# Mutational analysis of a minibinder against Synechococcus PurS

The surface covered by the binder on PurS, a subunit of phosphoribosylformylglycinamidine synthase from an unclassified Synechococcus, comprised an exposed β-strand edge and the helices beside it. The 91-residue minibinder paired its first strand with that edge and laid its second and third helices against the neighboring surface. All structures and outcomes described here were computed, and none was measured in the laboratory.

Target sequence: MPRYQARVLVNLRSSVLDPAGEATRSAAFRLGVDGVSKLRIGKAVELELEAPDEDEARRRLELLSDRLLANPVIENWTLELQQA

Starting binder sequence: EEITIYFSIKLNLLGANPERIISFFKEQAEYYSSLAERLEEEGGDADVAAILKSIAGWYDQRWERLRELVGEEDLDDEEILDALLKALESQ

Structure prediction before any mutation:
Amino acid sequence: MPRYQARVLVNLRSSVLDPAGEATRSAAFRLGVDGVSKLRIGKAVELELEAPDEDEARRRLELLSDRLLANPVIENWTLELQQA
Amino acid sequence: EEITIYFSIKLNLLGANPERIISFFKEQAEYYSSLAERLEEEGGDADVAAILKSIAGWYDQRWERLRELVGEEDLDDEEILDALLKALESQ
């Protein structure tokens, strides 16, 4: 069965507060990085799976992204997919 | 300037059974939570501790959702992937 590698980028919607992003920006400022007016933390989920073809792989990954990897109330996602 | 930083999470679904996937999320949540706790006990940087707690929370949320979807039964790898996808489709 073909193998697929994927990257799902999960991001908070811009209207949602990101305390971890603010903490990271604050830490960066203390280290001398002071040109960052806004810093956000996203999640890059790297996945490997088997599927009969690319269409099925994409369908499975879109379902996982929309229903498990992202909370659709506060997050959005994008998918990059390639056969291994 | 506006910057997005990505925290990398590697998730391997090849030949995975329910316990392996659930354990991965649970172990990661506990790892980052314990790091944050130790940092706070040592008087460490509050911003770093907050970052670690946020990462732990992200893993913990997914652990809880996986537990709800899969339940407590021990399943083989083929059954878990099919069962998980079917459960997600019914929501």

Mutations always refer to the binder. Each variant was built on, and compared with, the best design so far, termed the reference.

## I3K and L11Y

The combination of I3K and L11Y was strongly disfavored by the calculation. Both strand positions kept their side-chain partners, K3 against target V36 and Y11 against target V45 and L47, although Y11 lost the backbone hydrogen bond to target E48. A charge and a bulky phenol may have been poor matches for these aliphatic surfaces.

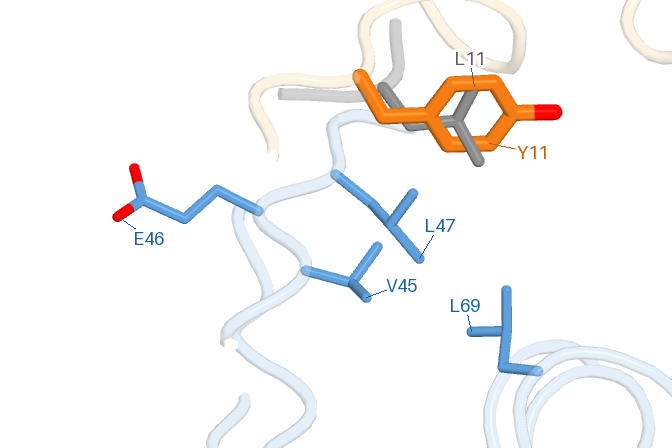
L11Y beside target V45, E46, L47 and L69, with the old side chain gray, the new one orange and target residues blue. The close-ups each come from a single predicted structure, whose polar contacts are dashed; the text counts only contacts that most of the models share.

## E1Q and A50I

With E1Q and A50I, the modelled interaction became stronger. In the second helix, A50 had only grazed target A23, whereas I50 packed against both P19 and A23, plausibly burying more nonpolar surface. Q1 kept its bonds to target G35 and S37 but not K38. Binder W58 gained a hydrogen bond to target E75, while L11 lost its bond to target E48. Neither mutation could be credited alone, and both entered the new reference.

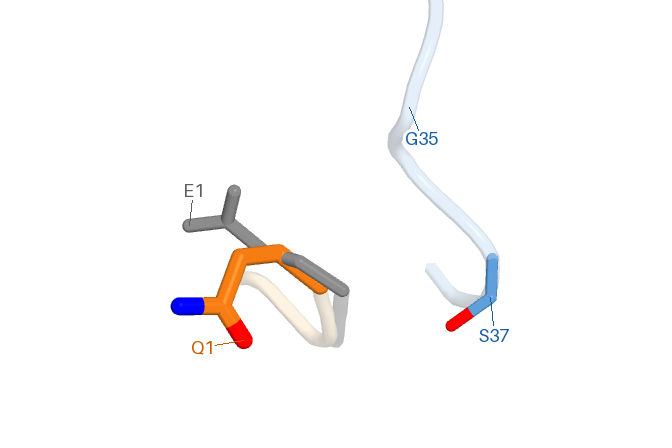
E1Q with target G35 and S37.

## R62K and D76E

R62K with D76E was predicted to be harmless but brought no gain, so the reference stood. K62 gave up the arginine's salt bridge to target E75, yet hydrogen-bonded to the backbone of target L68 and L69, which may have compensated. Loop position 76 made no lasting contact with either side chain.

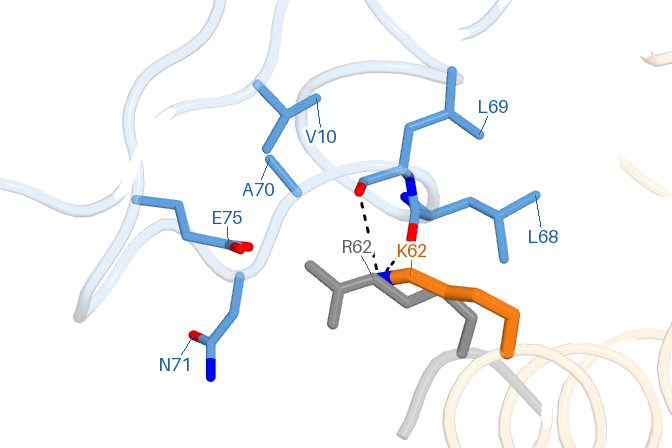
R62K among target V10, L68, L69, A70, N71 and E75.

## S8T, A16K, E73D and E78R

The calculation was essentially indifferent to S8T, A16K, E73D and E78R, and they were not retained. T8 packed against target E46, which serine had merely brushed. The other mutations lay in loops without steady target contact, which probably explained why charge changes there were tolerated.

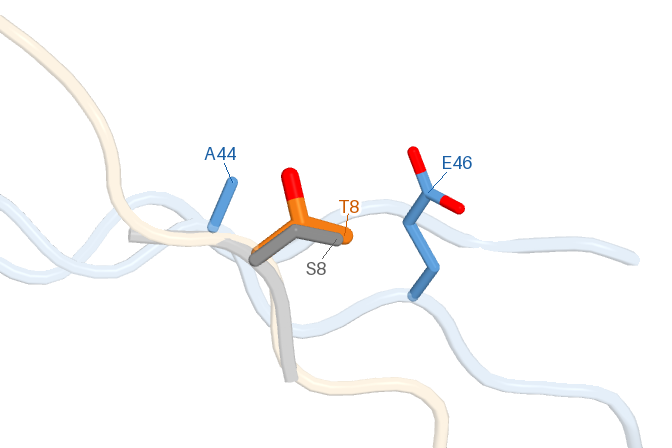
S8T next to target A44 and E46.

## L11Q and I51H

Together, L11Q and I51H were expected to reduce affinity sharply. Q11 hydrogen-bonded to the backbone of target E46 and E48 but no longer packed on V45. H51 lost the isoleucine's contacts with target A23 and T24, and neighboring binder I50 also left A23. Polar replacements thus appeared to erode hydrophobic packing on both strand and helix.

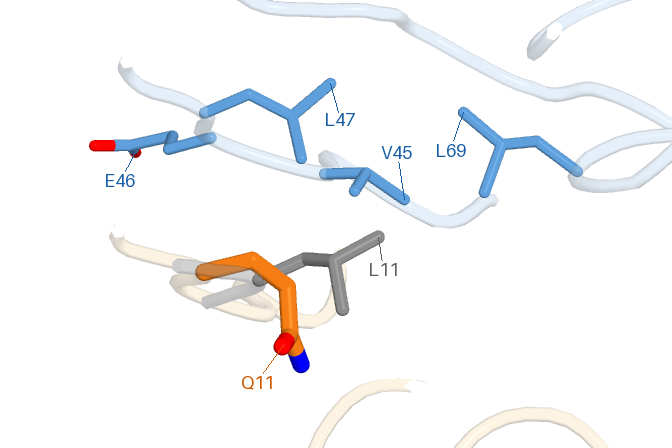
L11Q with target V45, E46, L47 and L69.

## L13F and D47E

The variant carrying L13F and D47E underperformed in silico. E47 preserved the aspartate's hydrogen bond to target S26 and salt bridge to R30. F13 still touched target L47 but lost L49 and the backbone bond to E48, making the loop mutation the likelier, though unproven, cause.

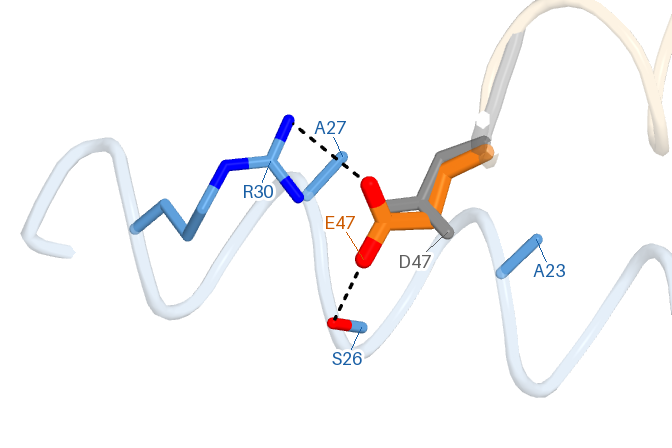
D47E facing target A23, S26, A27 and R30.

## E2F and L88M

E2F and L88M left the modelled interaction about as strong as before, and the reference was kept. F2 added packing on target R40 to the existing K38 contact. M88 no longer packed on target R67 but stayed against L63 and L64, consistent with methionine standing in for leucine on a nonpolar helix face.

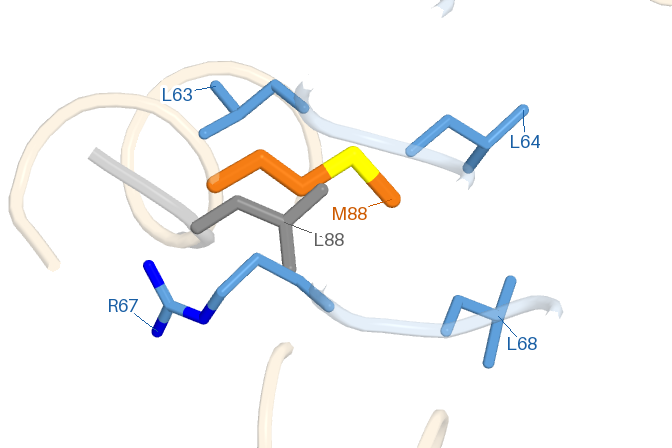
L88M against target L63, L64, R67 and L68.

## I3V and L11N

Pairing I3V with L11N was predicted to be very harmful. V3 reproduced the isoleucine's contacts, but the short, polar N11 lost its packing on target V45 and L47 and its backbone bond to E46. The adjoining loop also loosened, with binder L13 losing its bond to target E48 and binder L14 leaving target R3 and E50. Position 11 may therefore have anchored this end of the strand.

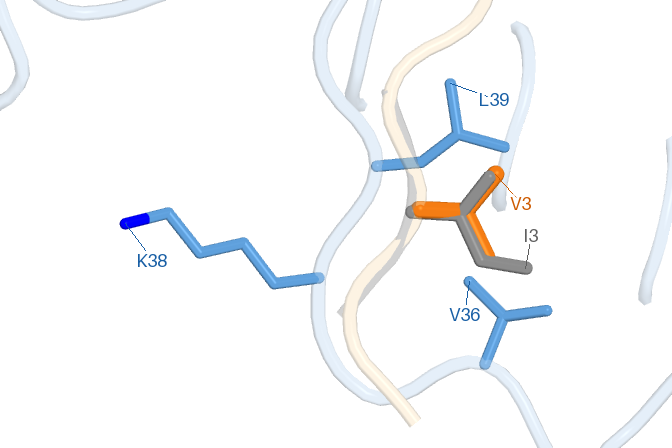
I3V alongside target V36, K38 and L39.

## I9T and L14K

The modelled interaction weakened with I9T and L14K. T9 maintained backbone pairing with target A44 and E46 but lost the packing on K43 and V45. Where L14 had rested on target R3, E48, L49 and E50, lysine made only glancing contact, forming no salt bridge with the glutamates. Lost nonpolar contact at either position could have accounted for the decline.

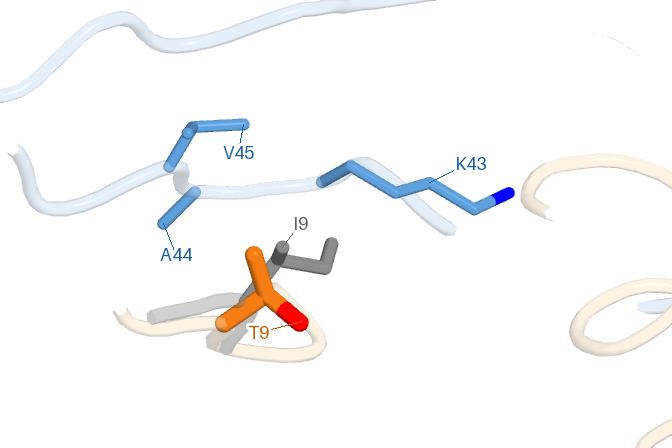
I9T near target K43, A44 and V45.

## I3N, K10R, R62P and L84E

The set I3N, K10R, R62P and L84E fell far short of the reference in silico. New salt bridges joined R10 to target E46 and E84 to target R67. However, N3 left target V36, and binder Q1 lost its bonds to target G35 and S37, suggesting a frayed strand end. P62 lost the links to target L69 and E75, and proline, lacking an amide hydrogen, may also have distorted the helix.

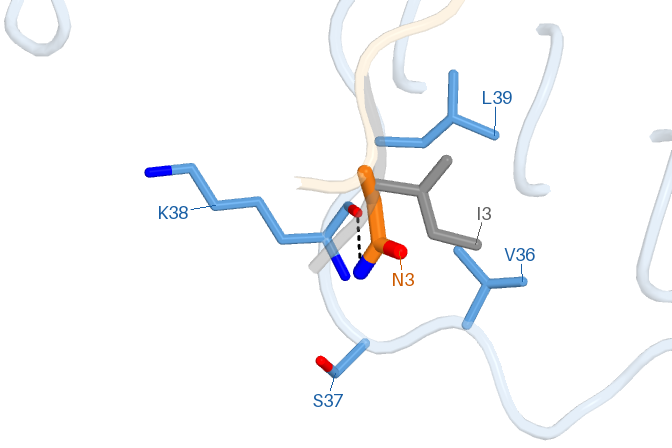
I3N with target V36, S37, K38 and L39.

## F7M, I50F, R62P and L88F

A large loss of affinity was predicted for F7M, I50F, R62P and L88F. M7 retained its backbone pairing and added packing on target K43. The new rings shifted partners, F50 from target A23 to A20 and F88 from target R67 to R60. P62 again lost the polar links to target L69 and E75. The recurring proline was a plausible culprit, but aromatic bulk could also have contributed.

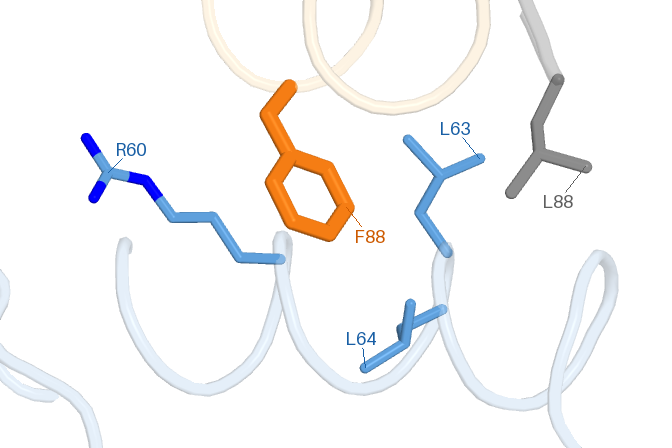
L88F with target R60, L63 and L64, the old binder superimposed on the new pose.

## E2D, F7D, L13N and D45K

The calculation heavily disfavored E2D, F7D, L13N and D45K. D2 gained a hydrogen bond to target S37, but the binder shifted position and K45 forfeited the aspartate's salt bridge to target R30. N13 left target L47 and L49, and binder L14 lost much of its packing. D7 kept its backbone bonds, although a charge replacing phenylalanine may have disturbed the binder's core.

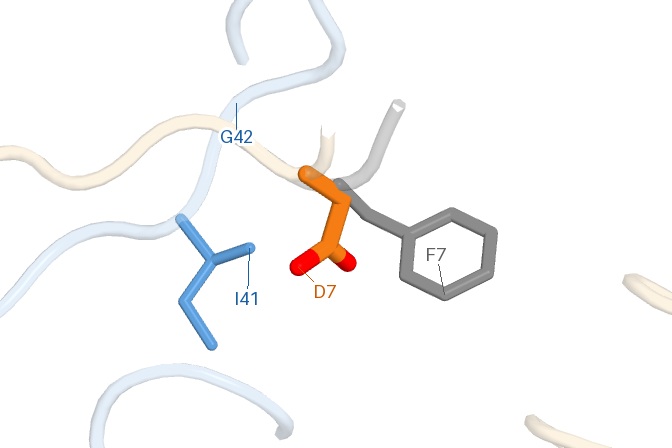
F7D beside target I41 and G42.

## I3V, L11Q, L14E and L81Y

With I3V, L11Q, L14E and L81Y, the modelled interaction grew much weaker. V3 again preserved its contacts, and Y81 lost only a marginal one with target R60. Q11 and E14, by contrast, almost entirely disengaged from the target segment spanning V45 to E50. Repulsion between E14 and target E48 and E50 may have compounded the loss of leucine packing.

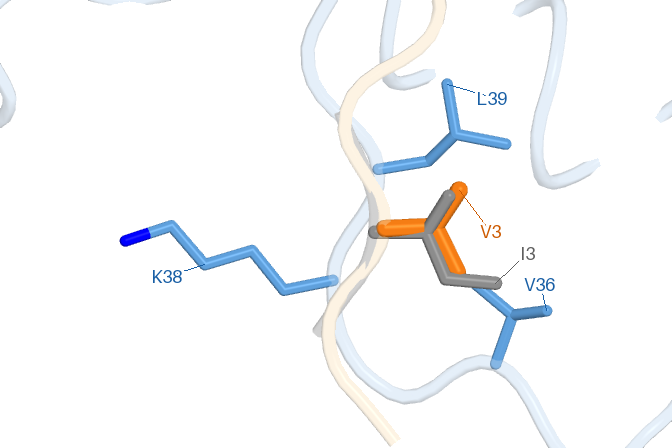
I3V near target V36, K38 and L39.

## E2L, K10P, L11F and L66F

E2L, K10P, L11F and L66F together underperformed by a wide margin in silico. The contacts offered no explanation, since L2 still lay on target K38, F11 on V45 and L47, and F66 on L68, while P10 remained peripheral. Proline could have strained the strand, or the rings could have fitted poorly.

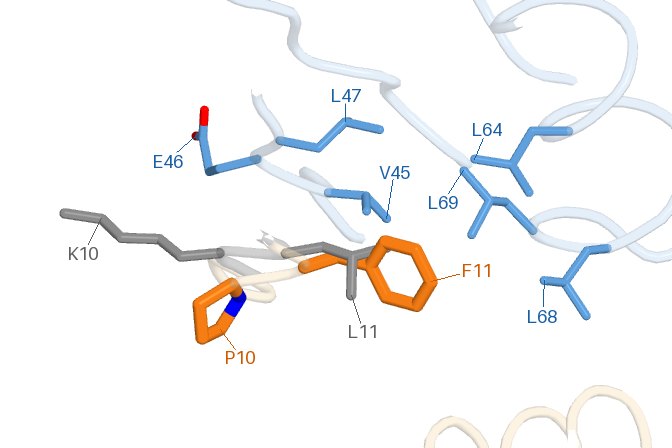
L11F and K10P with target V45, E46, L47, L64, L68 and L69.

## I50V and Q91D

No appreciable change in affinity was expected from I50V and Q91D, and neither was adopted. V50 still reached target P19 and A23, suggesting that a smaller branched side chain sufficed. The terminal D91 largely withdrew from target R67 and formed no salt bridge with it.

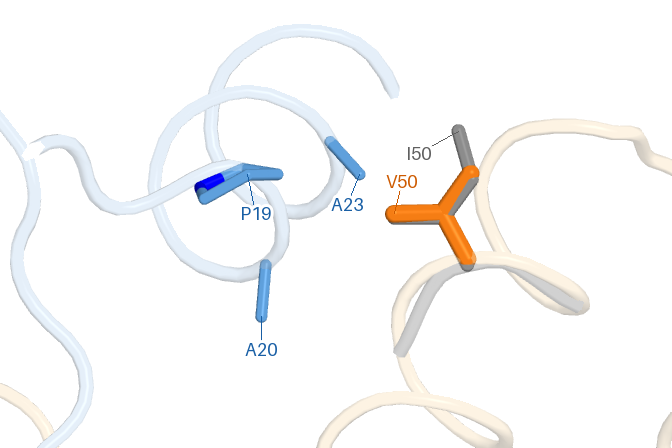
I50V against target P19, A20 and A23.

## I5L, S8T, L35M and A83I

The mutations I5L, S8T, L35M and A83I were predicted to be helpful, and all were carried forward. L5 kept its backbone pairing and its packing on target L39 but left I41. T8 again packed on target E46, as it had in an earlier neutral variant. M35 and I83 made no steady target contact and might have acted through the binder's fold. The contacts did not reveal the source of the gain.

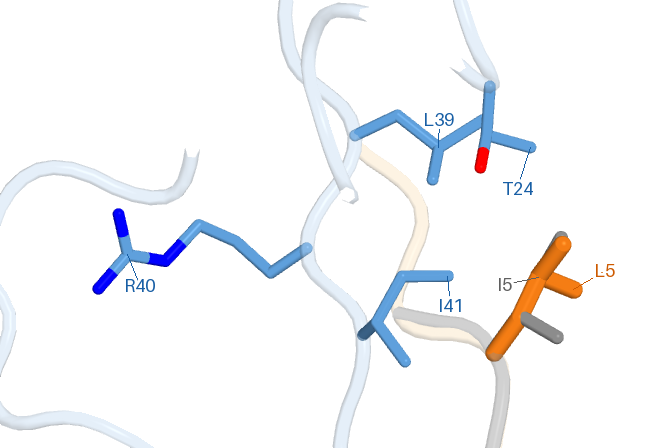
I5L with target T24, L39, R40 and I41.

## The final design

The best design combined E1Q, I5L, S8T, L35M, A50I and A83I. It far outperformed the starting binder in silico, and its interface was predicted with confidence.

Final binder sequence: QEITLYFTIKLNLLGANPERIISFFKEQAEYYSSMAERLEEEGGDADVAIILKSIAGWYDQRWERLRELVGEEDLDDEEILDILLKALESQ

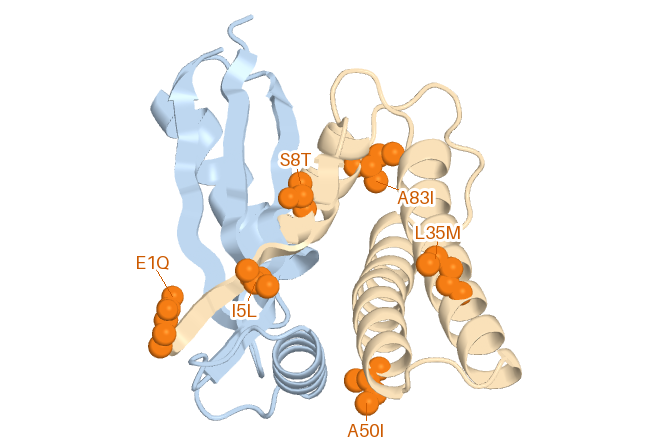
The final complex, with the target pale blue, the binder pale orange and side chains differing from the start as orange spheres.

## Requirements of the PurS surface

The predictions favored a continuous binder strand paired with the target from G35 to E46 and supported by aliphatic side chains: I3 on target V36, L5 on L39, I9 on K43 and V45, and L11 on V45 and L47. Leucines were also preferred at loop positions 13 and 14. Every variant that replaced L11, whether with a polar or an aromatic residue, was strongly disfavored, although each carried other mutations.

On the helices, the preferred designs placed isoleucine or valine at position 50 against target P19 and A23, I51 against A23 and T24, and leucine or methionine at 88 against L63. Acidic residues at 45 and 47 complemented target R30, while arginine or lysine at 62 bonded to the backbone of target L69. Binder Y6 and W58, never varied, added aromatic packing around target K43.

The calculations argued against polar replacements of the aliphatic anchors, proline in the paired strand or second helix, and lysine at position 45, though none was examined alone. Added salt bridges did not rescue a variant whose packing and strand pairing had deteriorated.